Minibinder design against 4-oxalocrotonate tautomerase

The binder covers a helix and the following loop of 4-oxalocrotonate tautomerase from Pseudomonadota, a surface where tryptophans and a proline lie among charged side chains. Structures and binding effects alike are computed rather than measured, and may be mistaken.

Target sequence: MPMIELSFSAGALPEPNLKALLHRATKVLMWWEKIPDTEAARHVAWTFAQEFPEGRLNIGGMGPGKPRYRYTVSTIEGLMDDRAKQGVMRDLVRITLEAEGVPHDHENAARVWCLFNDVPRSNWGIGGVPFAPSGYLSCLSEIQTGADKPVR

Starting binder, 69 residues: SRTALELAIEIAKKFGVEFDEEELKKMSALELIKFLVKNDVPYGMGDEELTDKYMKVAGKEYLEELAAQ

Predicted starting complex, target first:
């Protein structure tokens, strides 16, 4: 269950490119978390984007430079090992630079940062309830088997 | 049309992942995804359409496997 927060420089991406980037970022996280692409799985994969205008994002305490991108990925502790996290890091850089329309070189890649929060299951509240192993399996089972689809 | 197994084999070949087809045939949909991720297959791997198709088919087979339990 990934939660992805993208904070980035305002005006860095045309709106269609941003929309496509958020879609692709969701797919990247589902891939590396090993989540099969079902309707239920998509409902628990959330991606947020927030733009920061001039004066709200400083580089080295100065005014605007080239665009900056920070991904903060929260995931249930244990779902991704270090190899999976490194896969996410590489894939997010790739798709971000593609969305900006610039070459994938060291200088451009360094403008994209990715941080991970491994959240203990008990610290992840869903609908006002701490996520527990049995609650997690039950929730995913209902969503992924279509149990939350209208039947009656 | 294409099963998750057939698509996983195509992805493994395209990315140069060593595999034993008889071992893959025994895997569930989740085990196939785990196999590709454990071998560091990136999302898209130069063919995003193939990757997206695989994940959708794997999702369908995963639901079918759950329903058969």
């Amino acid at each position: 269950m990934p939660m992805i927060e993208l904070s980035f420089s305002a005006g860095a991406l045309p709106e269609p490119n941003l929309k496509a980037l958020l879609h692709r970022a969701t797919k990247v996280l589902m891939w590396w978390e090993k989540i099969p692409d079902t309707e239920a799985a998509r409902h628990v994969a959330w991606t947020f984007a927030q733009e920061f205008p001039e004066g709200r994002l400083n580089i080295g305490g100065m005014g605007p430079g080239k665009p900056r991108y920070r991904y903060t990925v929260s995931t249930i502790e244990g779902l991704m090992d270090d190899r999976a996290k490194q896969g996410v890091m590489r894939d997010l850089v790739r798709i971000t630079l593609e969305a900006e329309g610039v070459p994938h070189d060291h200088e451009n890649a360094a403008r994209v940062w990715c941080l991970f929060n491994d959240v203990p299951r008990s610290n992840w509240g869903i609908g006002g309830v701490p996520f527990a192993p049995s609650g997690y399996l039950s929730c995913l089972s209902e969503i992924q088997t279509g149990a939350d689809k209208p039947v009656r | 049309s294409r099963t998750a197994l057939e698509l996983a084999i195509e992805i493994a070949k395209k990315f140069g992942v060593e595999f034993d087809e008889e071992e893959l045939k025994k895997m569930s949909a989740l085990e196939l995804i785990k196999f590709l991720v454990k071998n560091d297959v990136p999302y898209g791997m130069g063919d995003e359409e193939l990757t997206d198709k695989y994940m959708k088919v794997a999702g369908k087979e995963y639901l079918e496997e759950l329903a058969a339990q």

At the start, binder helices 3 and 4 and their connecting loop surround target W31 and reach target K34, P36 and R83. Below, target residues are labelled as such, and all others are the binder's. Each candidate is built on and compared with the baseline, the best design so far.

1. K34->Y/Y43->L/Y62->F is predicted to diminish binding sharply. In the baseline, loop residue Y43 lies against target K27, V28 and W31, while K34 touches target K34 and Y62 touches target P36. The candidate cannot be placed reliably. Leucine may cover the target helix less well than a ring, but the mutations cannot be judged separately.

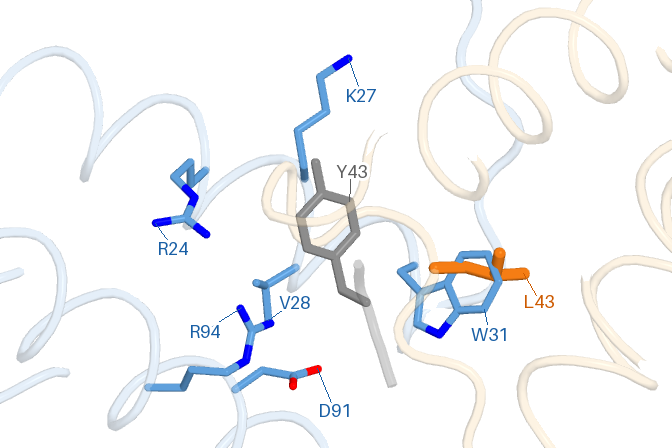
Y43->L overlaid on the baseline pose near target K27, V28 and W31, with the old side chain gray, the new one orange and target residues blue. Each close-up shows one of several predicted models, with close polar atoms joined by dashes; the discussion ignores those that don't recur across predictions.

2. With Y54->K/M55->E/Y62->L, the modelled interaction gets much weaker. Y54 and M55 in helix 4 both rest against target W31, and M55 shares a main-chain hydrogen bond with target D37. No dependable pose emerges, plausibly because charged groups make poor replacements for nonpolar packing around a tryptophan.

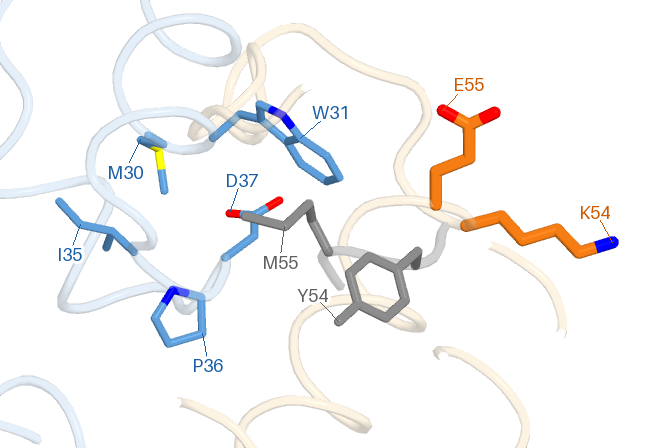
Y54->K and M55->E overlaid on the baseline pose near target W31 and D37.

3. P42->G/T51->Y/L63->A is predicted to be highly damaging. Tyrosine loses the contact T51 makes with target W31, and alanine loses those of L63 with target T38 and Q144. Position 42 only grazes the target either way, though glycine may loosen the loop.

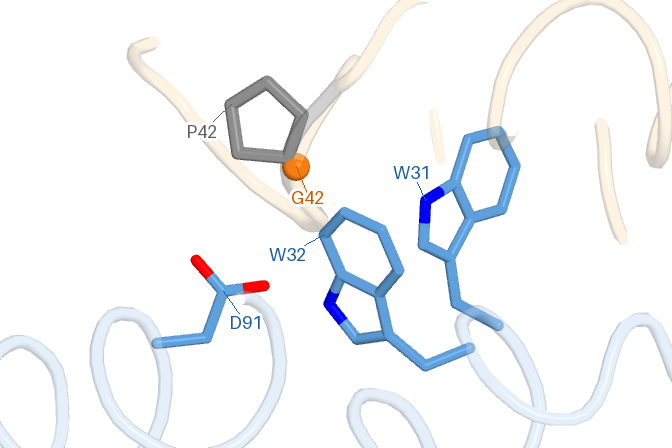
P42->G near target W31, W32 and D91.

4. K38->Q/K60->E is predicted to boost binding. Residue 38, ending helix 3, keeps its backbone hydrogen bond to target R83, and residue 60 makes no lasting contact before or after. M55 gains packing on target M30 and D37, while L63 loses target Q144. Less positive charge may suit this arginine-rich surface, though neither mutation is tested alone. This becomes the baseline.

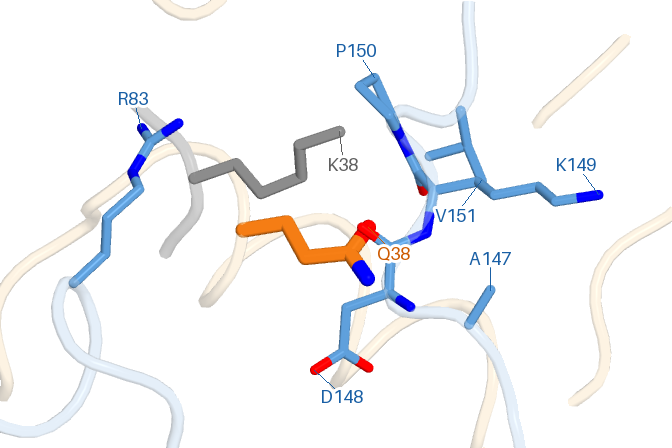
K38->Q near target R83 and residues 147 to 151.

5. K34->E/E65->Q leaves predicted binding about the same. E34 forms a salt bridge with target K34, but gives up the lysine's packing on target I143 and hydrogen bond to the target E142 backbone. Residue 65 stays off the interface, and M55 loses its recent packing gains. The exchanges may cancel, and the baseline stands.

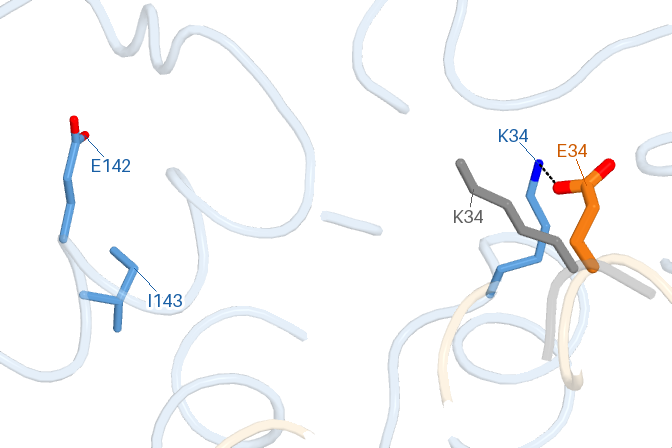
K34->E near target K34, E142 and I143.

6. For I33->L/Y43->W/Y54->E, the modelled interaction gets far weaker. Baseline I33 sits against target K34 and P36, and both tyrosines touch target W31. The candidate's placement is uncertain. Extra bulk at 43 or a carboxylate beside the target's indole ring could be responsible.

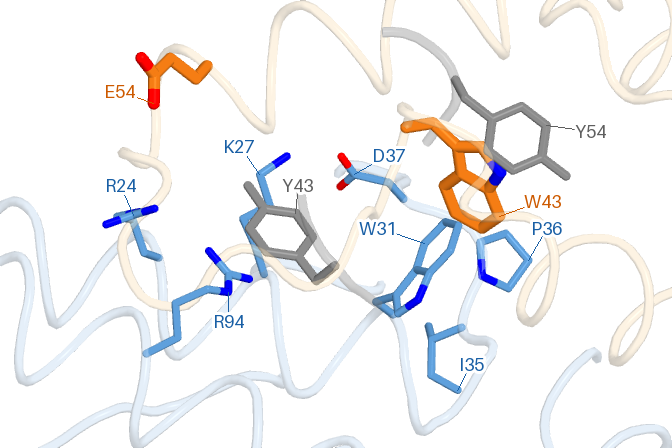
Y43->W and Y54->E overlaid on the baseline pose near target K27, W31 and P36.

7. E18->D/L63->K is predicted to be very damaging. Residue 18 stays away from the target, and lysine touches target T38 as leucine does. M55 loses packing on target M30 and D37, but that also happens without penalty in candidate 5. The contacts do not explain the drop.

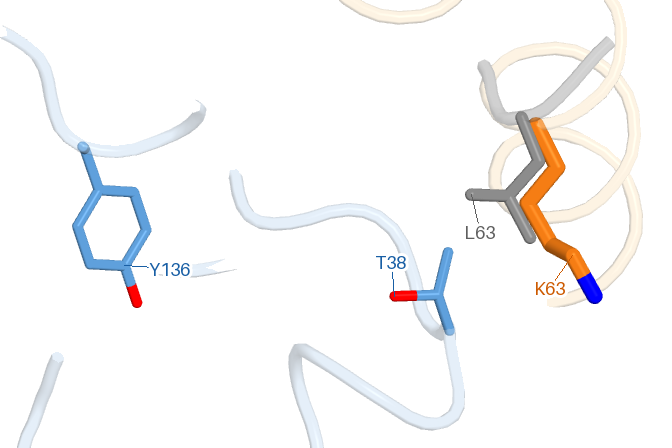
L63->K near target T38 and Y136.

8. V37->W/P42->L is predicted to diminish binding greatly. V37 in helix 3 nestles among target W31, W32 and K34, with P42 at the fringe. No trustworthy complex results, perhaps because tryptophan is too large for the valine's space or the loop needs its proline.

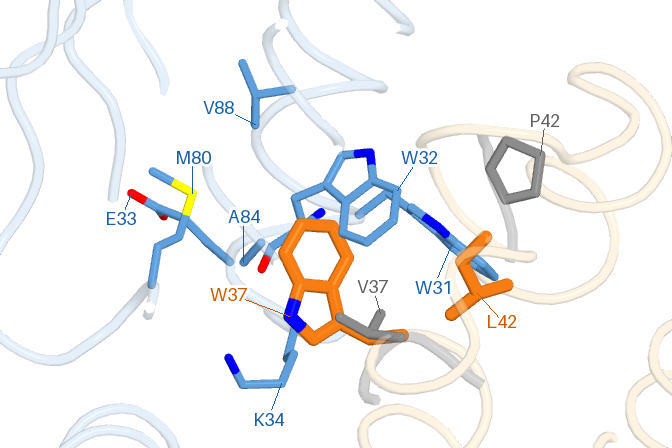
V37->W and P42->L overlaid on the baseline pose near target W31, W32 and K34.

9. With F15->N/K34->E/E65->Q, the modelled interaction gets stronger. E34 again pairs with target K34, and K56 gains packing on target D37. The only difference from candidate 5 is F15->N in helix 1, so that mutation accounts for the gain in this background. Neither residue at 15 holds a target contact, which suggests an indirect effect through the binder's fold. All three mutations enter the baseline.

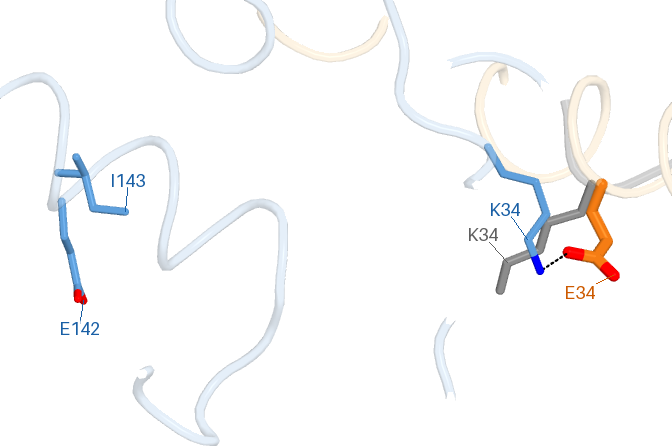
K34->E near target K34, E142 and I143.

10. G59->H/L63->F is predicted to be severely damaging. Histidine presses on target P36, which glycine only skims, while L30 and I33 lose that proline and V37 loses target K34. F63 leaves target T38 and just brushes target Q144. The added bulk in helix 4 may push helix 3 off the target loop.

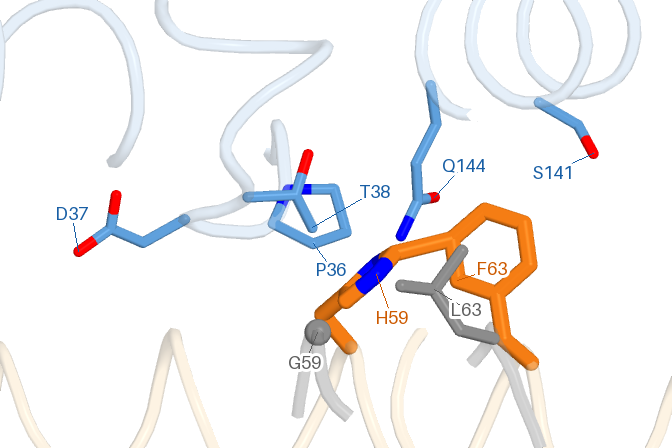
G59->H and L63->F near target P36, T38 and Q144.

11. D40->E/Y54->R makes the modelled interaction much weaker. In the baseline, loop residue D40 forms a salt bridge with target R83 and Y54 lies on target W31. The candidate has no reliable pose. It is another with a charge at 54, though always alongside other mutations.

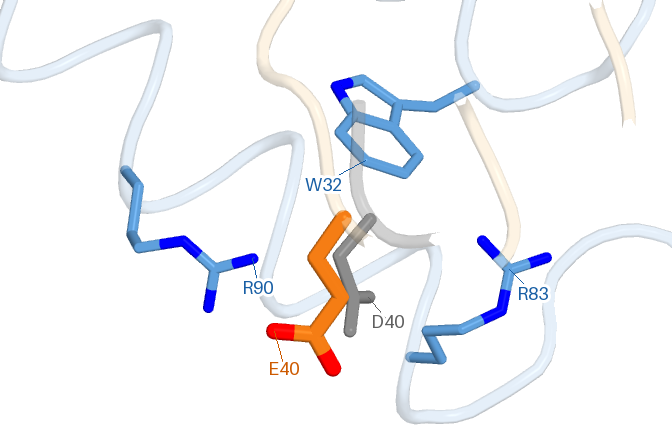
D40->E near target W32, R83 and R90.

12. D40->E/P42->A is predicted to diminish binding. The longer acid keeps target R83 and adds a salt bridge to target R90, while alanine stays as peripheral as proline. The contacts do not account for the decline, though losing proline's rigidity might. The milder loss than in candidate 11 suggests that Y54->R contributes there.

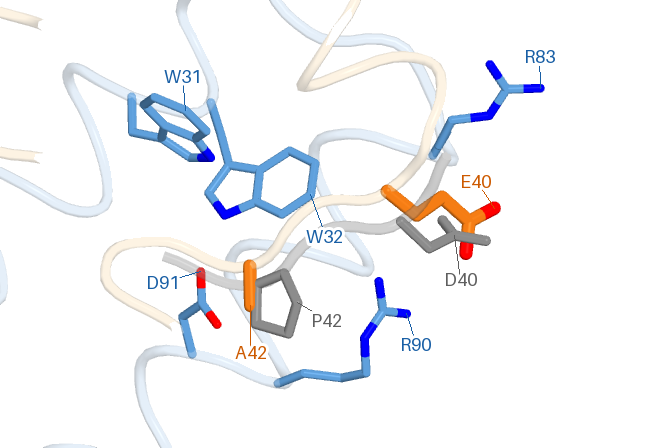
D40->E and P42->A near target W31, R83 and R90.

13. Under L30->F/D52->R/Y62->A, the modelled interaction gets far weaker. F30 hardly reaches target P36, where leucine fits closely. Arginine removes the salt bridge D52 makes with target K27 and may repel that lysine. Alanine loses target L137, which Y62 touches in this baseline, and the whole binder shifts.

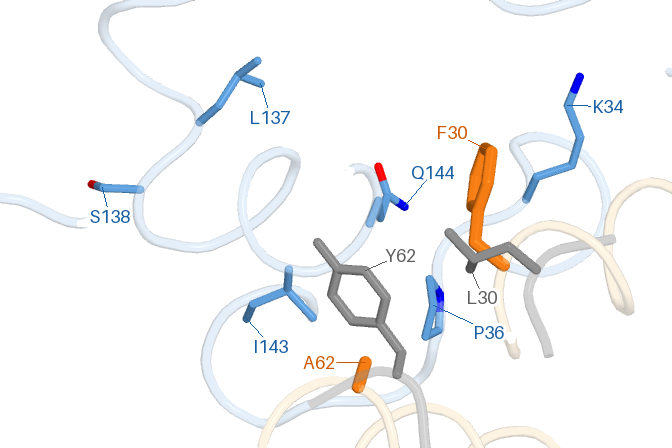
L30->F and Y62->A near target P36 and L137.

14. D40->Y/D52->Y is predicted to be strongly damaging. The tyrosines still touch target R83 and K27, respectively, but both salt bridges disappear, and M45 loses target R94. Neutral packing appears to be a poor substitute for charge pairing here.

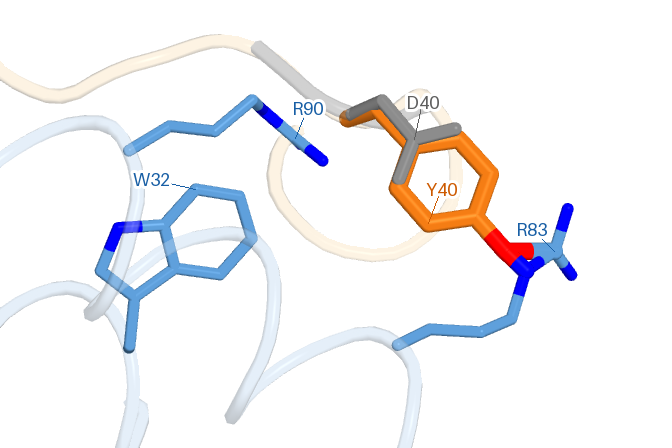
D40->Y near target W32, R83 and R90.

15. Q38->R/Y43->S is predicted to diminish binding steeply. The backbone hydrogen bonds survive, from 38 to target R83 and from 43 to target D91 and R94. Serine still touches target V28 and W31 but cannot reach target K27. Both the missing ring and the positive charge near target R83 are plausible costs.

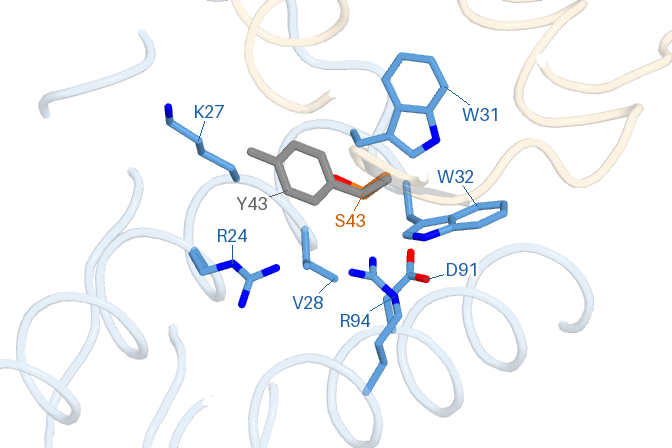
Y43->S near target K27, V28, W31, D91 and R94.

16. Y54->F/Y62->M is predicted to be advantageous. Phenylalanine keeps the packing on target W31, so the hydroxyl seems dispensable, and residue 62 moves from target L137 to target P36. Both give nonpolar partners to target rings, and they share the credit. The pair joins the baseline.

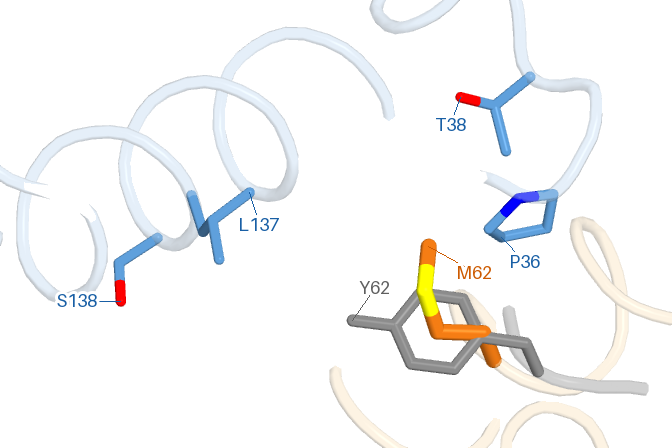
Y62->M near target P36, T38 and L137.

17. V37->I/A58->R/L66->Y is predicted to be tolerated, with no clear gain. I37 keeps target W32 and K34 but loses target W31, which I33 picks up. R58 adds a hydrogen bond to the target K34 backbone, Y66 grazes target E142, and D40 gains a salt bridge to target R90. However, L30 and I33 leave target P36, which may offset these additions. The baseline is unchanged.

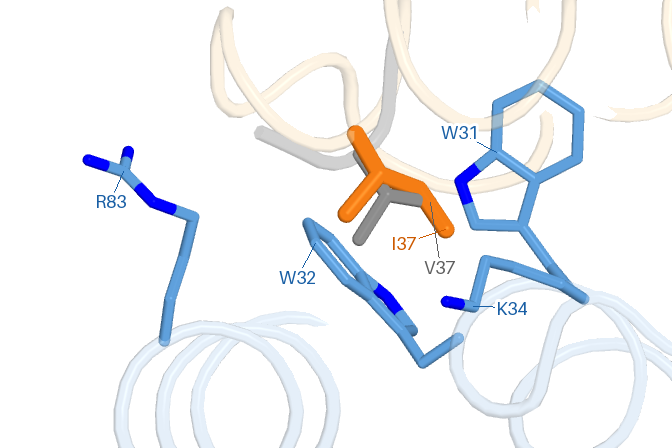
V37->I near target W31, W32, K34 and R83.

The best design is candidate 16, carrying F15->N/K34->E/K38->Q/Y54->F/K60->E/Y62->M/E65->Q. Its interface is confidently modelled, and it is predicted to bind far better than the start.

Final sequence: SRTALELAIEIAKKNGVEFDEEELKKMSALELIEFLVQNDVPYGMGDEELTDKFMKVAGEEMLEQLAAQ

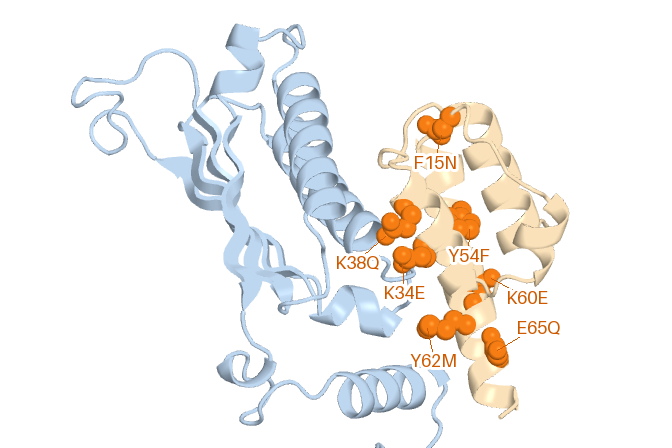
The final complex, with the target pale blue, the binder pale orange and side chains that differ from the start as orange spheres.

The predictions favor a binder that encloses target W31 with uncharged side chains: L36, V37, V41, T51, M55, tyrosine at 43 and an aromatic ring at 54. Target P36 suits the nonpolar L30, I33 and M62, with glycine leaving room at 59 and leucine at 63 reaching target T38 and Q144. Backbone hydrogen bonds from 38, 41, 43 and 55 help position this core.

Around the rim, the predictions favor acids facing the target's basic residues: D40 at target R83, E48 at target R24 and probably D52 near target K27. E34 pairs with target K34, though without a clear gain of its own. Neutral glutamine suits 38, and asparagine is favored at 15, away from the interface.

The predictions disfavor designs that put charge at 54 or 55, add large bulk at 37, 51 or 59, remove the acids at 40 and 52, or replace P42, Y43 or L63. These warnings come from combined mutations, so each is tentative for a single position.